The target is the protease inhibitor Inh from Sphingomonadales. Its site consists mostly of β-strands, with neighbouring loops, and mixes hydrophobic and acidic side chains.

Target sequence: MAGATSGQVSEAPDAVPSVESSWFEGRWTFADENCDLPSNWTLIGGGNFVSEDLTGTWQWDGEKLVLNLVDLALDEETGEAGGRFQMEGPVMVVGSDQITLFVEPDIYILNRCPS

The binder starts as this 126-residue nanobody: QVQLVETGGGLVQPGGSLRLSCTASGFTYPPFEMRWVRQAPGKGLEWLSGINLFLGYTTYADSVKGRFTISRDNAKNTLYLQMNSLQPDDTAVYFCAADVYYMSGRRGEAISKEYWGQGTQVTVSS

Computed backbone of the complex, before any changes:
Amino acid sequence: MAGATSGQVSEAPDAVPSVESSWFEGRWTFADENCDLPSNWTLIGGGNFVSEDLTGTWQWDGEKLVLNLVDLALDEETGEAGGRFQMEGPVMVVGSDQITLFVEPDIYILNRCPS
Amino acid sequence: QVQLVETGGGLVQPGGSLRLSCTASGFTYPPFEMRWVRQAPGKGLEWLSGINLFLGYTTYADSVKGRFTISRDNAKNTLYLQMNSLQPDDTAVYFCAADVYYMSGRRGEAISKEYWGQGTQVTVSS
Repeated sequence: MAGATSGQVSEAPDAVPSVESSWFEGRWTFADENCDLPSNWTLIGGGNFVSEDLTGTWQWDGEKLVLNLVDLALDEETGEAGGRFQMEGPVMVVGSDQITLFVEPDIYILNRCPS
Repeated sequence: QVQLVETGGGLVQPGGSLRLSCTASGFTYPPFEMRWVRQAPGKGLEWLSGINLFLGYTTYADSVKGRFTISRDNAKNTLYLQMNSLQPDDTAVYFCAADVYYMSGRRGEAISKEYWGQGTQVTVSS
């Protein structure tokens, strides 16, 4: 019974990418932006995360991309840096240079920047 | 220049089957969801089935559950609706729709775009 569903047109709920953590290393930019913007994300080997207004760590656990971040932007009313927060969720890999990251309920499309 | 093109409609006898296809092109970013919707003569739009292209789950309206099956071939960018045990009240124009969602940057606004095909006629008659 179940075999016909799994074999027909290939989109099972198991779209977990089969990539190693190192595949995610590099610079990434958001959909509709370009690689010259300070908002792009740099995922460094060893687990460090850098952008202009965020710093922290990243890891790929085989199912989810997990970012533990500190928002460096100052609050205009208080003058304090933003707090720590986490973004995490499953990833759909599109070719070699694009991912969709789902941090419920938000969907982020990221494009790999050239080295 | 997004296009959704439905094919596979036609005339079929009660109890028969049809498979509808919806071929997608022109998307800059992949849809998060796709769905089938029909409009019977003189009626409003009726949602039938959806597929989440990210998470892979499918959903069905009660009126078609067990008879209709939604599926997708990523390589061909094509959504299918297999329709079995068709009856005269399944007669309708069948539309394919796709929904694109994403955030405009980390702190931006949600972008939501909905795309529709022109439809394909299904007629179930003796």

All structures and binding effects here are computed, not measured. Numbering is sequential along each chain, and residues belong to the binder unless marked as the target's. Each trial modifies the template, the best design so far.

## Trial 1: Positions 30 and 106

Problem: Gain, loss or no change from Pro30 to Tyr with Arg106 to Tyr?

Solution: A predicted gain, and both replacements enter the template. In CDR3, position 106 trades a salt bridge to target Asp71 for broader packing, adding target Trp41, Phe85 and Met87 to Phe30 and Leu54. A ring plausibly suits this hydrophobic patch. In CDR1, position 30 still meets target Met92. The binder also shifts, and neither replacement can claim sole credit.

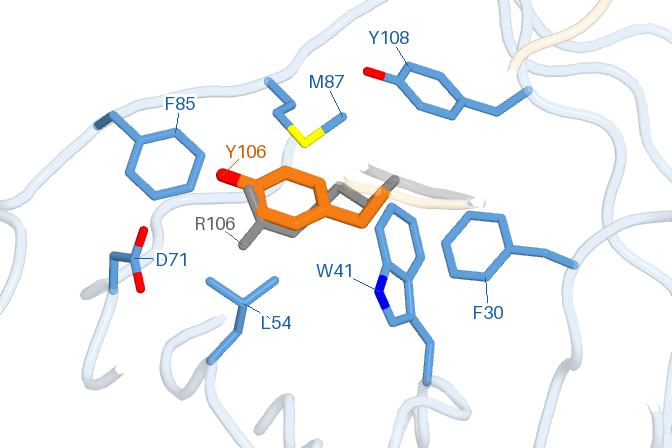
Arg106 (gray) to Tyr (orange), with target residues in blue, including Phe30, Trp41, Asp71 and Met87. These views use one predicted model apiece and draw its polar contacts as dashes; only those that persist from model to model count as bonds in the text.

## Trial 2: Positions 54 and 105

Problem: Does Phe54 to Val with Gly105 to Ile weaken binding?

Solution: Yes, predicted binding drops sharply, with no reliable placement. In CDR2, Phe54 covers target Pro90, Val91, Met92, Thr100 and Phe102, a surface valine probably cannot span. Isoleucine might also crowd the spot where Gly105 grazes the target.

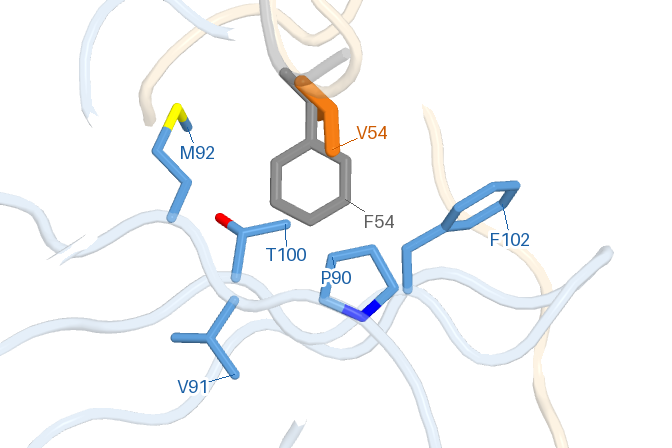
Phe54 to Val, overlaid on the template's pose, beside target Pro90, Met92 and Phe102.

## Trial 3: Position 102

Problem: Is the Tyr102 to Asn variant predicted to bind more strongly?

Solution: No, it appears far weaker, and its position becomes uncertain. Tyr102 in CDR3 rests against target Ala31, Asp32 and Ile109, hydrogen bonding to the aspartate. Asparagine can form hydrogen bonds too, but likely lacks the reach and packing surface.

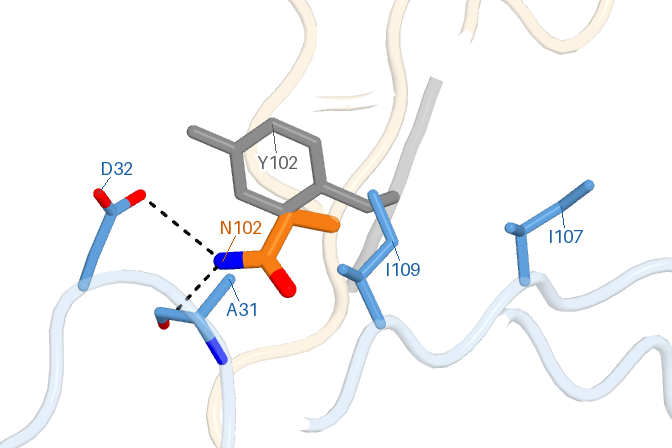
Tyr102 to Asn near target Ala31, Asp32 and Ile109.

## Trial 4: Positions 55 and 102

Problem: Is Leu55 to Met with Tyr102 to Trp worse at binding than the template?

Solution: Yes, it is predicted to be worse. Tryptophan preserves tyrosine's contacts, and Thr28 gains a backbone hydrogen bond to target Gln98. However, Met55 in CDR2 only brushes target Phe102, where leucine packs. That loosening may be the cost, though tryptophan's bulk could contribute.

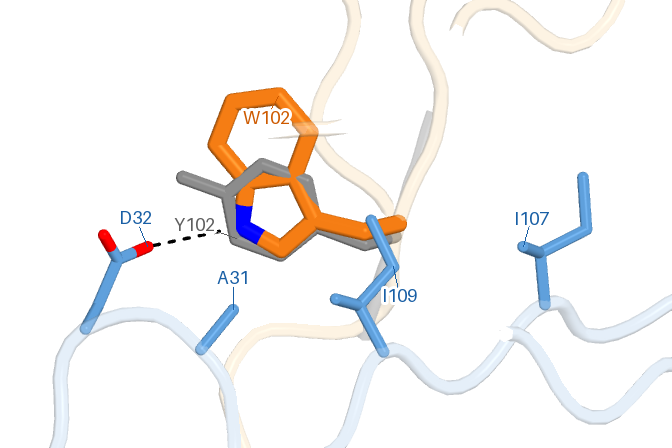
Tyr102 to Trp near target Ala31, Asp32 and Ile109.

## Trial 5: Position 29

Problem: Is Tyr29 to Arg affinity-enhancing, affinity-reducing or neutral?

Solution: Strongly affinity-reducing in the prediction, with no convincing bound arrangement. Tyr29 in CDR1 lies against target Ala31, Asp32 and Ile109 and hydrogen bonds to the aspartate. Arginine could pair with that acid, but its charge probably suits the nonpolar neighbours poorly.

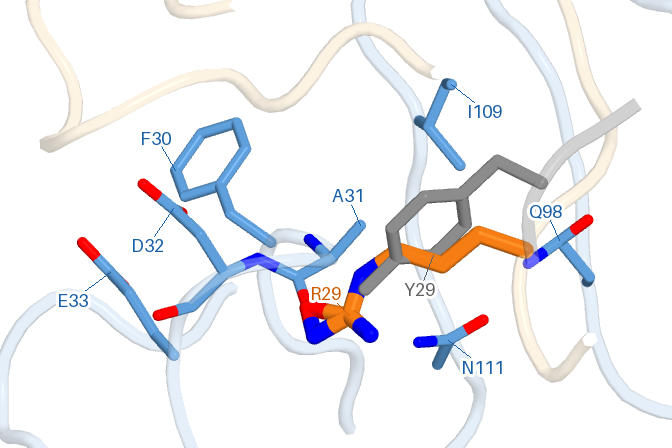
Tyr29 to Arg among target Ala31, Asp32, Glu33 and Ile109.

## Trial 6: Position 32

Problem: Gain, loss or no change from Phe32 to Asp?

Solution: A predicted loss. This CDR1 position keeps target Ile107 but loses target Phe102. The binder shifts, moving Phe54 off target Pro90, Val91 and Phe102 and onto target Ile107. Placing a charge against hydrophobic side chains is likely costly.

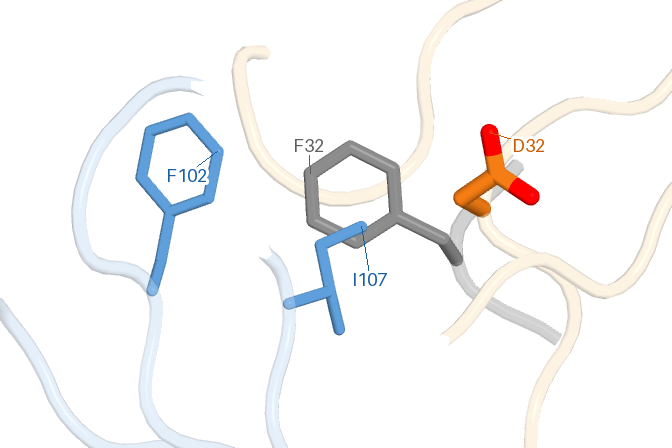
Phe32 to Asp beside target Phe102 and Ile107.

## Trial 7: Position 107

Problem: Does Arg107 to Thr weaken binding?

Solution: No, predicted binding looks about the same, and the template keeps arginine. The binder moves, and this CDR3 position loses its salt bridge to target Asp71 without finding another lasting contact. The bridge seems to add little, perhaps because water competes for both charges.

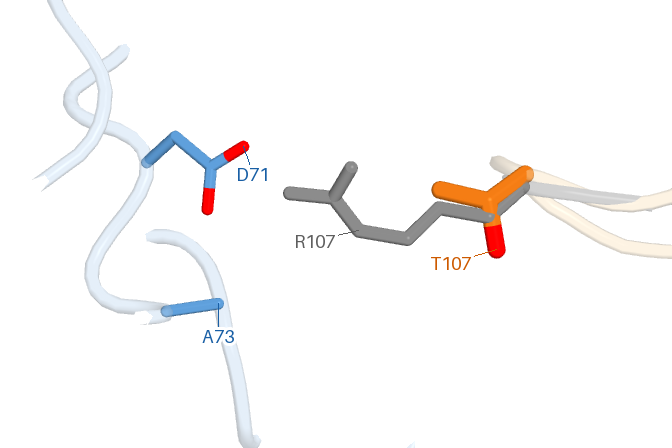
Arg107 to Thr near target Asp71 and Ala73.

## Trial 8: Position 55

Problem: Is the Leu55 to Phe variant predicted to bind more strongly?

Solution: Yes, it appears stronger, and Phe55 joins the template. Both side chains meet target Phe102, but ring against ring may fit better. The binder also resettles: Phe27 gains a backbone hydrogen bond to target Val9, as do Thr28 and Tyr30 to target Gln98, while Tyr106 leaves target Trp41.

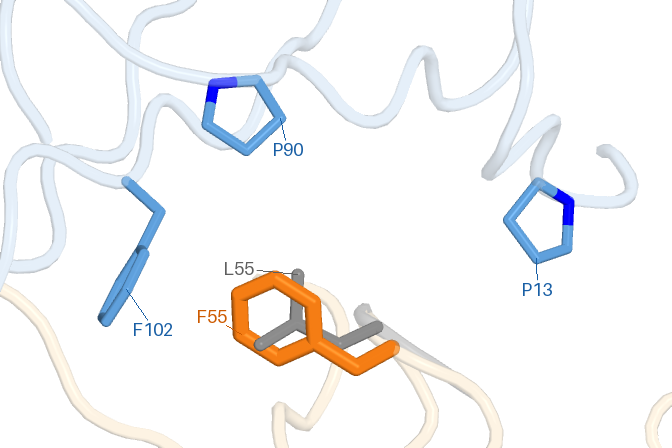
Leu55 to Phe with target Pro13, Pro90 and Phe102.

## Trial 9: Positions 55 and 106

Problem: Is Phe55 to Leu with Tyr106 to Lys worse at binding than the template?

Solution: Yes, far worse by prediction. Leu55 still touches target Phe102 but reverses the previous improvement, and Phe27 loses its bond to target Val9. Lys106 keeps target Phe30 while losing target Leu54, Phe85 and Met87, suggesting that a slender, charged chain covers this patch poorly.

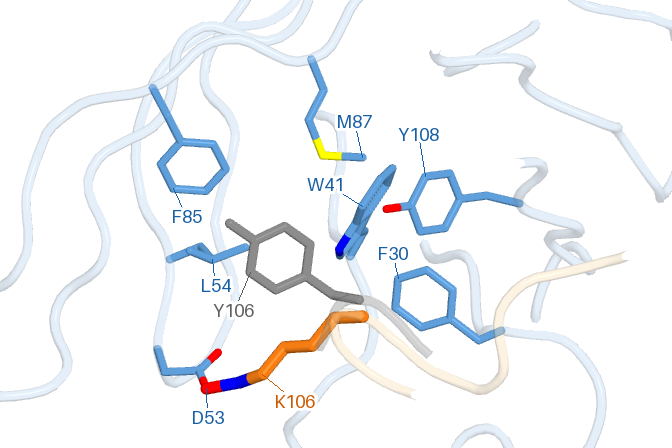
Tyr106 to Lys among target Phe30, Leu54, Phe85 and Met87.

## Trial 10: Positions 27 and 32

Problem: Does Phe27 to Lys with Phe32 to Leu count as affinity-enhancing, affinity-reducing or neutral?

Solution: Greatly affinity-reducing, as modelled. Lys27 loses the backbone bond to target Val9, and Leu32 reaches target Ile107 but no longer target Phe102. As the binder shifts, Tyr30 leaves target Pro13. Either original ring may help position CDR1.

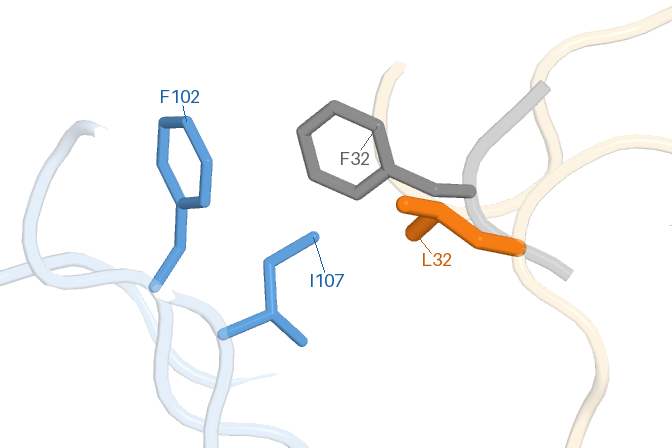
Phe32 to Leu beside target Phe102 and Ile107.

## Trial 11: Positions 102 and 106

Problem: Gain, loss or no change from Tyr102 to Asn with Tyr106 to Thr?

Solution: A large predicted loss, leaving no dependable pose. Asn102 is already damaging alone, so threonine's share is unclear. It is probably too short to replace Tyr106 against target Phe30, Leu54, Phe85 and Met87.

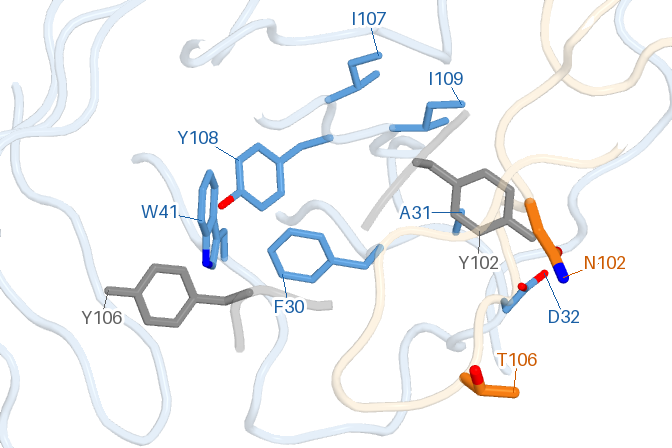
Tyr102 to Asn and Tyr106 to Thr, overlaid on the template's pose, near target Phe30, Asp32 and Ile109.

## Trial 12: Positions 29 and 103

Problem: Does Tyr29 to Leu with Met103 to Leu weaken binding?

Solution: No, it strengthens predicted binding, and both replacements carry forward. Leu29 retains target Ala31 and Ile109 but gives up the hydrogen bonds to target Asp32, suggesting that nonpolar packing matters more here. Leu103 in CDR3 keeps methionine's packing against target Asp106 and Tyr108 and its backbone bond to target Ile107. Phe32 loses target Phe102, and the contacts alone do not explain the gain.

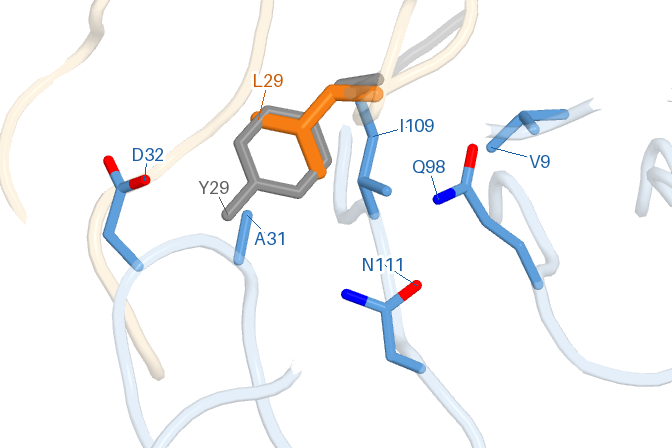
Tyr29 to Leu near target Ala31, Asp32 and Ile109.

## Trial 13: Positions 27 and 102

Problem: Is Phe27 to Asp with Tyr102 to Arg predicted to bind more strongly?

Solution: No, it appears much weaker and cannot be placed reliably. Aspartate may disturb the backbone pairing with target Val9, while arginine may fit target Ala31 and Ile109 poorly despite the nearby acid. The two effects cannot be separated.

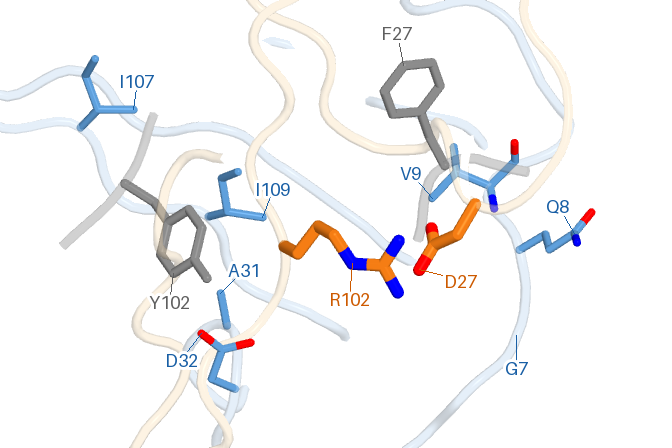
Phe27 to Asp and Tyr102 to Arg, overlaid on the template's pose, near target Val9, Asp32 and Ile109.

## Trial 14: Positions 54 and 55

Problem: Is Phe54 to Val with Phe55 to Tyr worse at binding than the template?

Solution: Yes, it is expected to be far worse, with no clear binding mode. Tyrosine retains a ring that could meet target Phe102, so suspicion falls mainly on losing Phe54's broad packing.

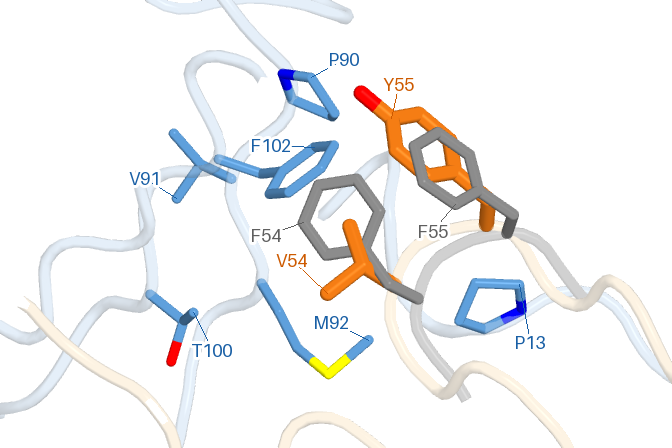
Phe54 to Val and Phe55 to Tyr beside target Pro90, Met92 and Phe102.

## Trial 15: Positions 30 and 54

Problem: Is Tyr30 to Gly with Phe54 to Val affinity-enhancing, affinity-reducing or neutral?

Solution: Severely affinity-reducing by prediction, and the pose is uncertain. Glycine removes the side chain lying against target Pro13, Met92 and Val94 and may loosen CDR1. Val54 again accompanies a large loss, although it is never tested alone.

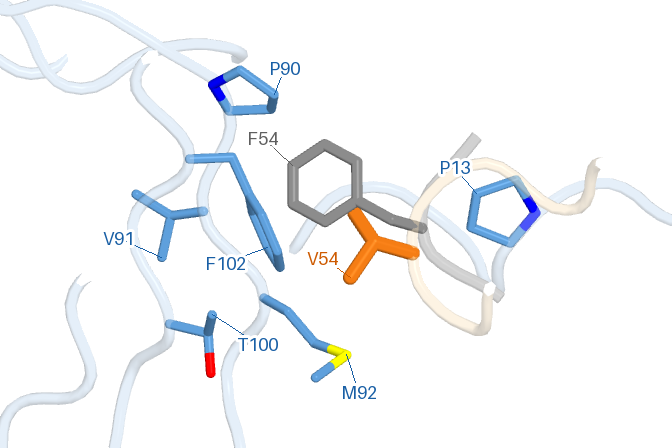
Phe54 to Val near target Pro90, Val91, Met92 and Phe102.

## Trial 16: Positions 32 and 55

Problem: Gain, loss or no change from Phe32 to Asn with Phe55 to Leu?

Solution: A large computed loss. Position 32 releases target Ile107, position 55 releases target Phe102, and Tyr30 leaves target Met92 as the binder moves. The two rings may jointly steady it on these strands.

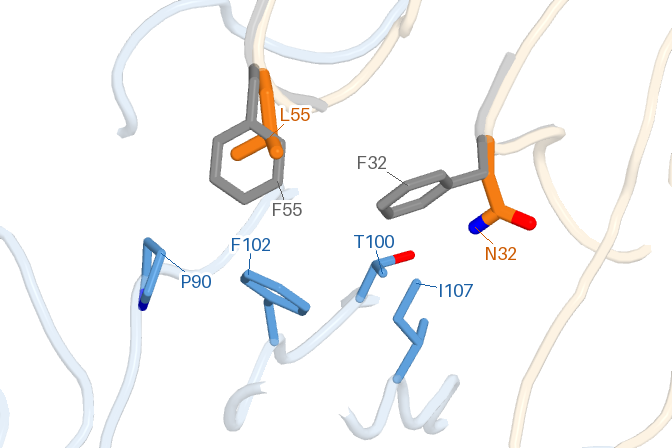
Phe32 to Asn and Phe55 to Leu near target Phe102 and Ile107.

## Trial 17: Positions 26 and 30

Problem: Does Gly26 to Ser with Tyr30 to Val weaken binding?

Solution: Yes, it is predicted to. Val30 keeps target Met92, Val94 and the backbone bond to target Gln98, but misses target Pro13, probably for lack of reach. Ser26 in CDR1 loses a glancing contact with target Gln8. A new salt bridge from Lys113 to target Asp32 apparently does not compensate.

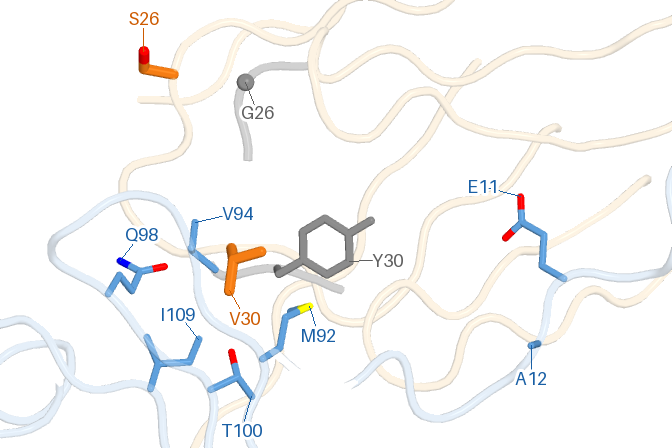
Gly26 to Ser and Tyr30 to Val with target Met92, Val94 and Gln98.

## The resulting design

The best design comes from trial 12 and is predicted to bind far better than the start. It carries Tyr29 to Leu, Pro30 to Tyr, Leu55 to Phe, Met103 to Leu and Arg106 to Tyr.

Final sequence: QVQLVETGGGLVQPGGSLRLSCTASGFTLYPFEMRWVRQAPGKGLEWLSGINLFFGYTTYADSVKGRFTISRDNAKNTLYLQMNSLQPDDTAVYFCAADVYYLSGYRGEAISKEYWGQGTQVTVSS

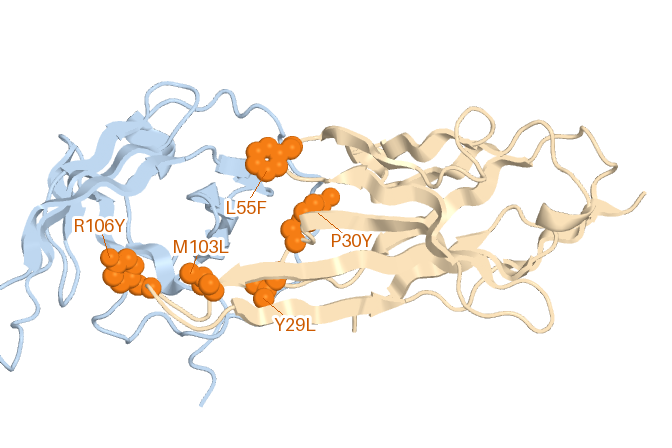
The final complex, with the target pale blue, the binder pale orange and the replaced side chains as orange spheres.

## What this target wants

The predictions favor broad hydrophobic packing from all three binder loops. Phe32, Phe54 and Phe55 together cover the strand surface around target Met92, Phe102 and Ile107, with Tyr30 extending toward target Pro13. Tyr106 suits the patch at target Phe30, Leu54 and Met87. Tyr102 combines packing with a hydrogen bond to target Asp32, while leucine serves at 29 and 103. Backbone hydrogen bonds from positions 27, 28, 30 and 103 support this arrangement.

The evidence is cleanest for Phe32, Phe55 and Tyr102, each tested by a single replacement. The predictions argue against shrinking the rings at 30, 32, 54, 55, 102 and 106, or placing charges at 27, 29, 32, 102 and 106, though several of these warnings rest on paired replacements. Despite the target's acidic residues, they favor keeping nonpolar contact over pursuing salt bridges.